Student: The site holds a lone tryptophan, set among helices and short loops. It belongs to our target, a tetratricopeptide repeat group 5 domain-containing protein, and the binder is a nanobody.

Target: MSAHKKRDLLDEADRLRSEGRPEEARERLLALTAQYPDDAEVACRTAWIHDVLGLESEAVPYYERALAHPELASEDRHGVLLGLGSTYRILGRYGQAVETLRRGVEEFPDDGSLRAFLAMALYNTDEHHEAMRLLLELTAATSQDPRVQQYRRAIEHYAKDLDETV

Starting nanobody: QVQLVESGGGLVQAGASLRLSCAASGSLSDSALNSVGWYRQAPGKQRELVAAIYLSSGITNYADSVKGRFTISRDRAKNMVYLQMNSLKPEDTAVYYCNFVEVVPFLRLHSWGQGTQVTVSS

The predicted pose of the binder on its target:
Amino acid sequence: MSAHKKRDLLDEADRLRSEGRPEEARERLLALTAQYPDDAEVACRTAWIHDVLGLESEAVPYYERALAHPELASEDRHGVLLGLGSTYRILGRYGQAVETLRRGVEEFPDDGSLRAFLAMALYNTDEHHEAMRLLLELTAATSQDPRVQQYRRAIEHYAKDLDETV
Amino acid sequence: QVQLVESGGGLVQAGASLRLSCAASGSLSDSALNSVGWYRQAPGKQRELVAAIYLSSGITNYADSVKGRFTISRDRAKNMVYLQMNSLKPEDTAVYYCNFVEVVPFLRLHSWGQGTQVTVSS
């Protein structure tokens, strides 16, 4: 009963957002957050609507609340790690962005999106070699350019140590 | 690429009205979270939202300082956005910028016009 009611209210907020009514969706999610203050899924949705509205500073505590709960579903956990990392970075909180996105890459090692966002945060913290390595490895693994694939082994080799000389 | 051109600014006395126009050249995607609107920037201050309209829903949003005095509207056929500014006050003096926001995952993309000056004398 309680889980069905919560689900219906979350679906209504998602509907309002998809219909171009994100400020109304936010009002509904704030009410849900007050009603379910320890619920990870509610916190996750509340963080996301604040980011959609350009309210990044306000999103952070909701992201952190969602991430603190171990019961958060894997798909939502991925979205929270990526979203919080991206939000920290755009706020200039680069160390927190790197920490969050490293955790994301560790938990989702095959995910290219987390590696791409981590590389950007690493650039912001002057960890340029690691940033370049991640992007070169991602490029080699995923590029559809046959010229890139022609040199895939060389790219993967040099990505491990960009300072290598003979 | 969306280009935005503002017009209708000028010098007026307090209590007067002005109507700003923004012509968009290029496609304005009607995705649910996309919006057009007006920001303003007074000397020495940060650029602030004045009014916006969501392209899909037509829902409007206003800064508290202009509610009841300003009205945003859109002419979809002419690709125009208007800001009707009534009961103008000296604190409304600013450069007014037309703005399009495209929302994609983890990114809000702003397109800006060059701005039009509004000066309200007491």

Tutor: Numbering runs sequentially along each chain, not by an antibody scheme. The structures and binding effects are all model predictions, and experiments might disagree. Each variant is compared with its parent, the best design so far.

Student: What does F106->A in the nanobody's CDR3 do to target engagement?

Tutor: It is predicted to weaken it greatly. F106 lies against the target's L82, G83, S86 and F117, whereas the alanine variant has no reliable pose. A methyl group probably covers too little of that surface.

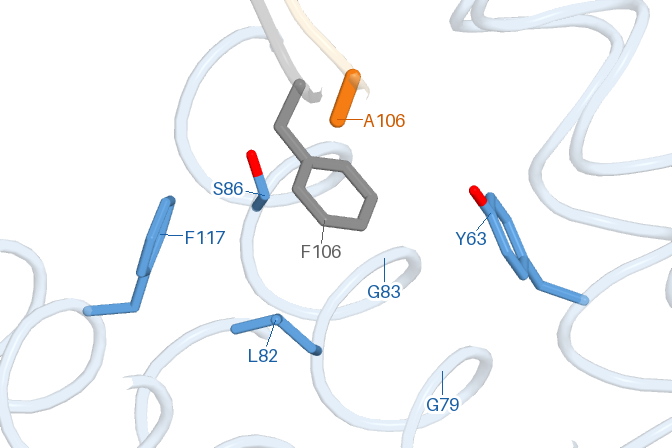
F106->A laid onto the parent's pose near target L82, G83, S86 and F117, with the old side chain gray, the new one orange and target residues blue. Throughout, dashed lines are the polar contacts of just the one model drawn; a bond that most other predictions lack is treated as absent in the text.

Student: Which binds more tightly, the parent or Y54->Q in CDR2?

Tutor: The parent, by a wide predicted margin. Y54 rests on the target's P22 and E23 and hydrogen-bonds to E23. With glutamine, no convincing pose emerges. Glutamine can hydrogen-bond too, so the missing ring may matter most.

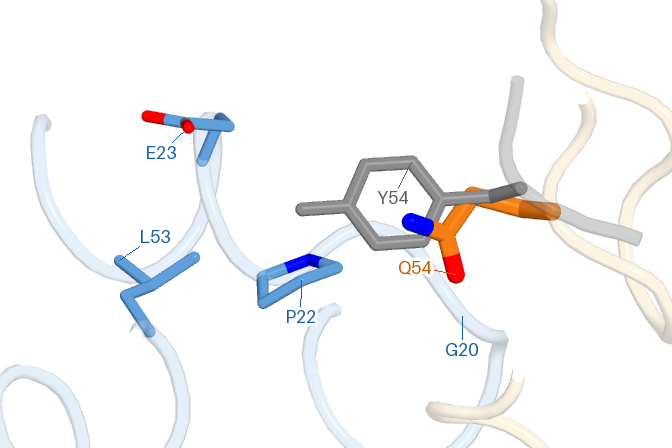
Y54->Q near target P22 and E23.

Student: With L33->Q in CDR1, would the nanobody be a poorer binder or a better one?

Tutor: A poorer one, in the model. Leucine touches the target's P22 and V52. Glutamine keeps V52 and hydrogen-bonds to the backbone of target R17, but loses P22. The new bond apparently cannot repay the lost nonpolar contact.

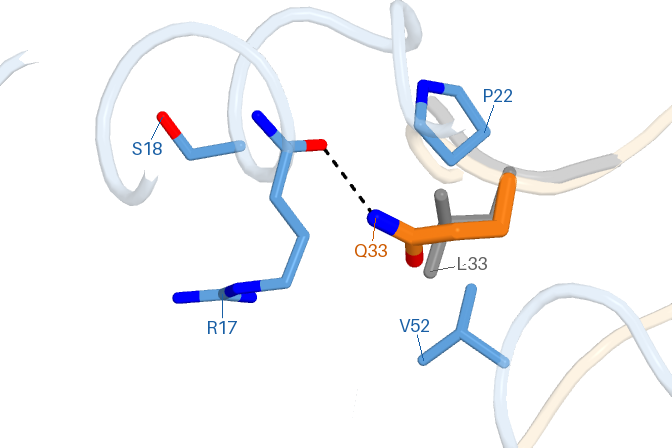
L33->Q near target R17, P22 and V52.

Student: What follows from R108->D in CDR3?

Tutor: Probably no change in engagement. Arginine hydrogen-bonds to the target's V52 backbone and lies along L53 and G54. Aspartate instead touches V52 and forms a salt bridge with target R17. The pose also differs, so this is more than a local exchange. The parent stays.

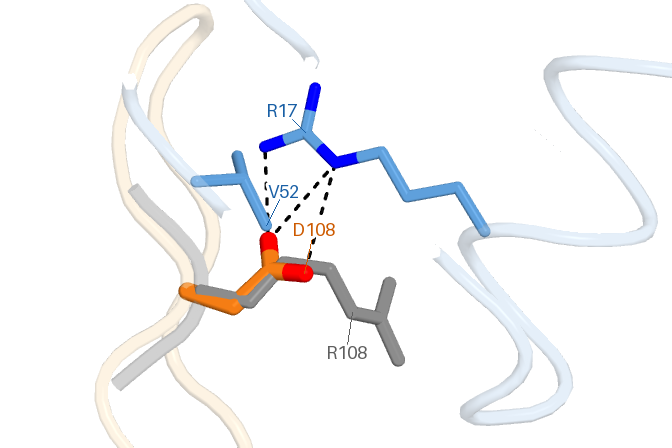
R108->D near target R17 and V52, with the old binder laid onto the new pose.

Student: How does F106->T compare with the parent?

Tutor: They look equivalent in the predictions, so we keep phenylalanine. Threonine retains the target's S86 and F117 while giving up L82 and G83. An aromatic ring seems dispensable here, although alanine appears too small.

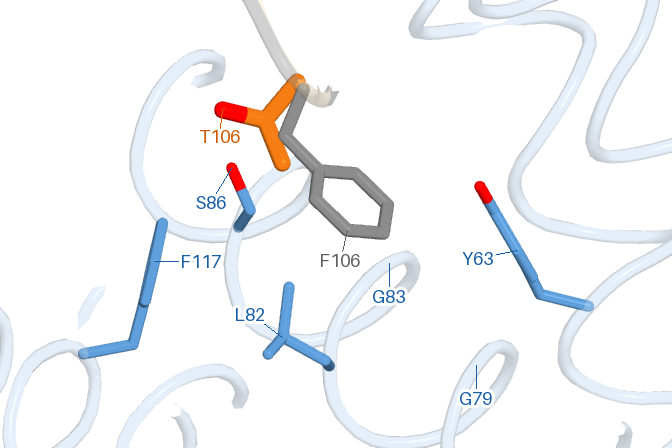
F106->T near target L82, G83, S86 and F117.

Student: Would I59->V in CDR2 help or hurt?

Tutor: It is predicted to help, and this variant becomes the parent. Isoleucine only grazes the target's R21, and valine grazes G20 and R21. Such faint contacts don't explain the gain.

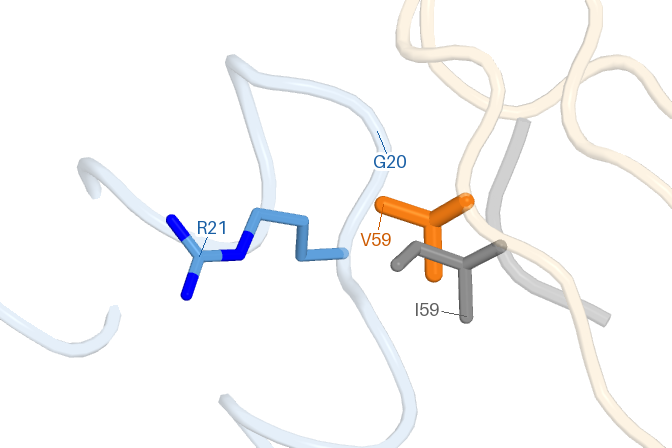
I59->V near target G20 and R21.

Student: From there, what do you expect of V59->L?

Tutor: Probably weaker engagement. Leucine presses against target R21, which valine merely brushes, so more contact need not be better. Since valine also beats isoleucine, a smaller side chain may suit this edge.

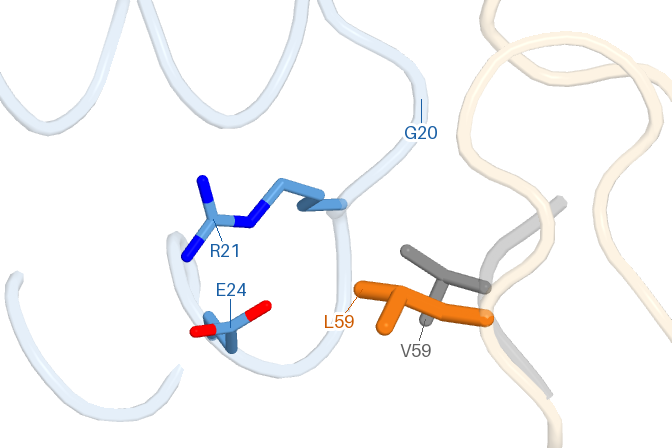
V59->L near target G20, R21 and E24.

Student: Which holds the target better, the parent or N61->D in CDR2?

Tutor: The parent, by prediction. Asparagine hydrogen-bonds to the target's E23. Aspartate has nearly the same shape but puts a negative charge beside that glutamate, so repulsion likely replaces attraction.

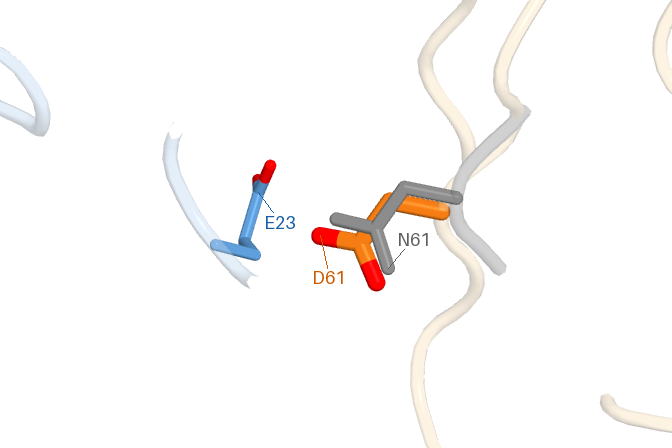
N61->D near target E23.

Student: Would F106->M be better or worse?

Tutor: Better, the model says, and we carry it forward. In the current parent, phenylalanine contacts the target's L82, G83 and S86. Methionine contacts G83 and F117, while the binder's N61 gains packing against target E23. A flexible nonpolar chain may settle into this surface more easily than a rigid ring.

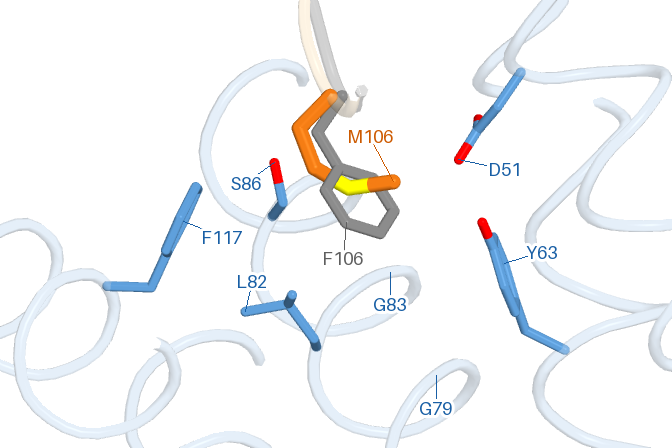
F106->M near target L82, G83, S86 and F117.

Student: What is the consequence of S57->T in CDR2?

Tutor: Predicted engagement weakens. Serine touches the target's G20 and hydrogen-bonds to its backbone. Threonine keeps the touch but loses the bond, and the binder's A32 loses its packing on target S18. Branching next to the backbone may spoil the hydroxyl's alignment.

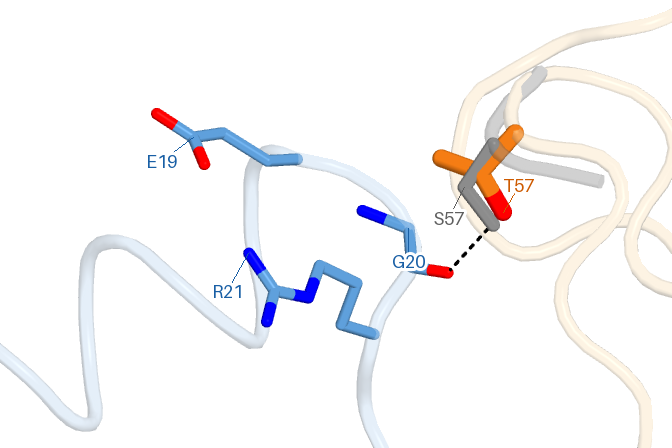
S57->T near target E19, G20 and R21.

Student: Between P105->R in CDR3 and the parent, which binds more tightly?

Tutor: The variant is predicted to, and it becomes the parent. Proline makes no consistent target contact, whereas the new residue hydrogen-bonds through its backbone to target R17. The binder's M106 also leaves target F117 and gains W48, that lone tryptophan, along with D51 and G79. Removing proline's ring may let the loop reseat, so the benefit need not come from arginine's charge.

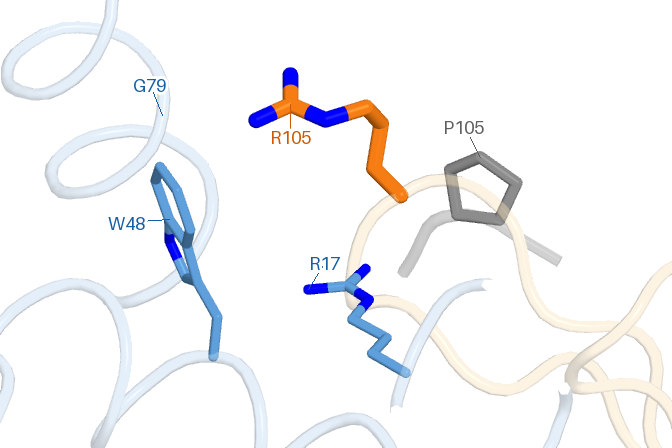
P105->R near target R17, W48 and G79.

Student: Would S57->H improve binding or worsen it?

Tutor: Neither, as modelled, so serine stays. Histidine preserves both the contact with target G20 and the hydrogen bond to its backbone. Taken with threonine, this suggests that the bond matters more than side-chain size.

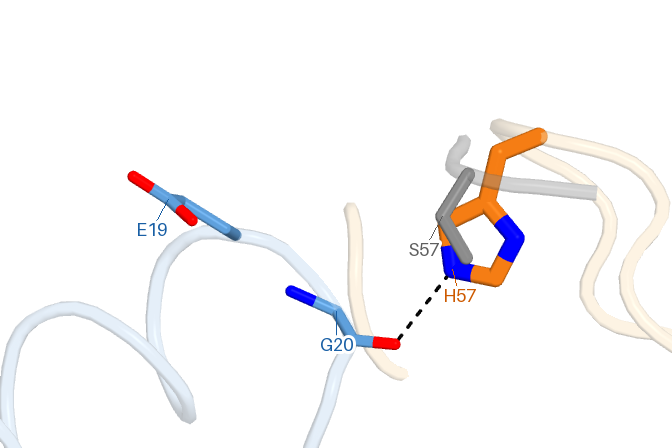
S57->H near target E19 and G20.

Student: What do you predict for V103->I in CDR3?

Tutor: Probably no change in engagement. Valine just reaches the target's V52, and isoleucine's extra carbon makes firmer contact. That apparently adds little, and we keep valine.

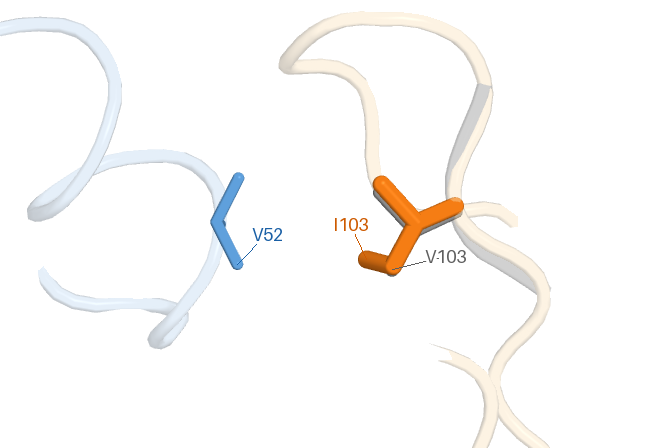
V103->I near target V52.

Student: How does L33->D measure up against the parent?

Tutor: The parent is expected to bind far more tightly. Leucine now touches the target's R17, P22 and V52. Aspartate keeps only R17, forming a salt bridge with it. Elsewhere, the binder's S57 trades target G20 for a hydrogen bond to the E19 backbone, and its Y54 picks up G20. Binder R105 loses its bond to R17 and pairs with target E75. Even the new salt bridges seem unable to offset placing a charge by a nonpolar patch.

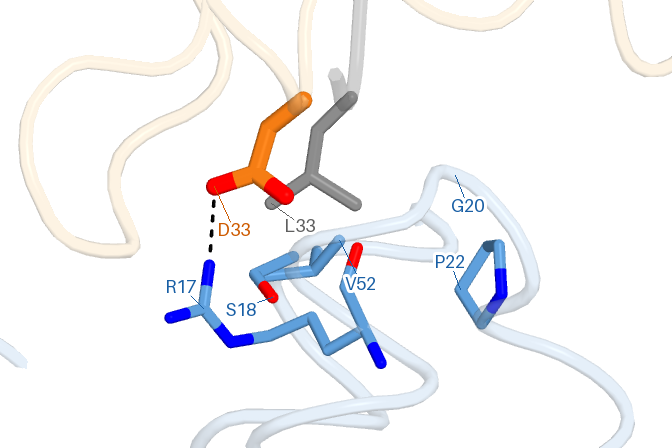
L33->D near target R17, P22 and V52.

Student: Would A32->L in CDR1 loosen the nanobody's hold or tighten it?

Tutor: Loosen it, by prediction. Alanine skims the target from R17 through G20. Leucine leans on E19, but the binder's L33 loses target R17, and its S57 loses both bond and contact with G20. The added bulk probably pushes these neighbours out of place.

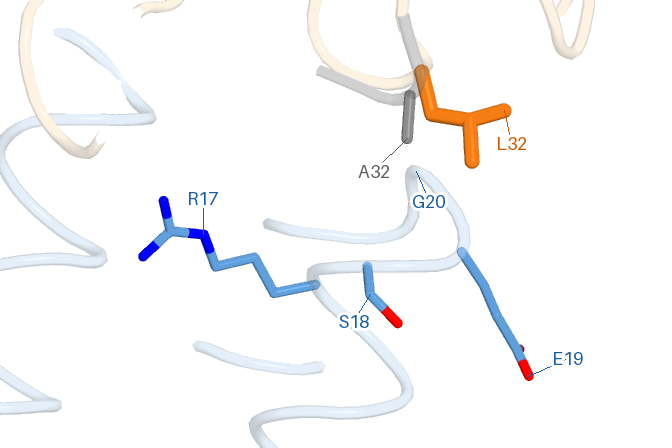
A32->L near target R17, S18, E19 and G20.

Student: What does L33->I do to engagement?

Tutor: It probably weakens it. Isoleucine keeps the target's R17 but loses P22 and V52. It is as large and about as nonpolar as leucine, so shape seems to count too. All three substitutes here lose P22, and all are predicted to bind less well.

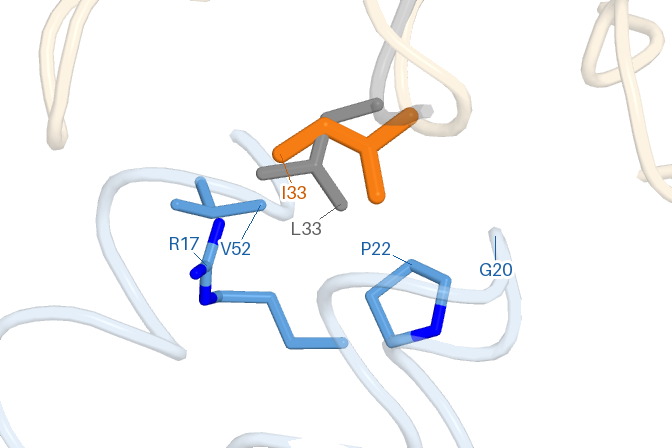
L33->I near target R17, P22 and V52.

Student: Which binds more tightly, R108->S or the parent?

Tutor: The parent, in the predictions. Arginine spans the target's V52, L53 and G54 and hydrogen-bonds to the V52 backbone. Serine bonds to the backbone of target D51 instead, while the binder's V103 gains contact with V52 and its M106 gains a backbone-to-backbone bond there. These apparently fail to replace arginine's reach. Aspartate is short too and breaks even, but it has a salt bridge and a different pose.

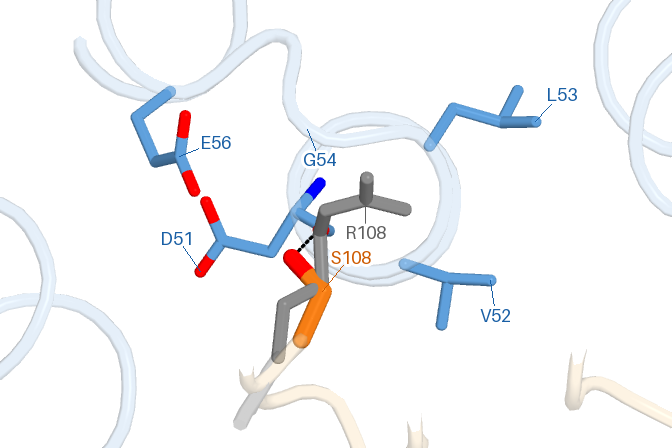
R108->S near target D51, V52, L53 and G54.

Student: So which design is best overall?

Tutor: The one carrying I59->V + F106->M + P105->R. It is predicted to bind far better than the starting nanobody, with a confidently modelled interface.

Final nanobody: QVQLVESGGGLVQAGASLRLSCAASGSLSDSALNSVGWYRQAPGKQRELVAAIYLSSGVTNYADSVKGRFTISRDRAKNMVYLQMNSLKPEDTAVYYCNFVEVVRMLRLHSWGQGTQVTVSS

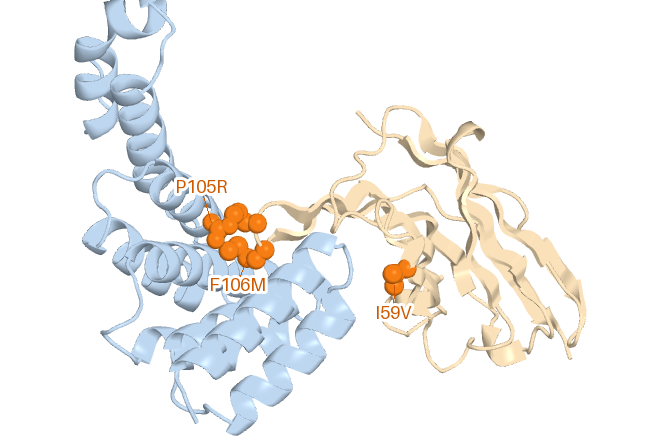
The final complex, with the target pale blue, the binder pale orange and the side chains that differ from the start as orange spheres.

Student: What does this target want from a binder?

Tutor: The predictions favor nonpolar side chains of the right shape at two places. Leucine at binder position 33 covers the target's R17, P22 and V52. Methionine at 106 meets target W48, D51, G79 and G83, while the binder's L107 lies against F117. An aromatic ring at binder position 54 also seems important, over target P22.

Around these, they favor well-placed hydrogen bonds: serine or histidine at 57 for the target's G20 backbone, neutral asparagine at 61 for E23, and arginine at 108 for the V52 backbone. At 105, arginine is preferred to proline, with its backbone reaching target R17. At the edges, alanine suits 32 and valine suits 59.

They disfavor extra bulk at those edges, threonine at 57, negative charge beside target E23, polar residues or isoleucine at 33, glutamine at 54, and cutting 106 down to alanine or 108 to serine. A new contact, even a salt bridge, is worth little in these models when it displaces the ones already there.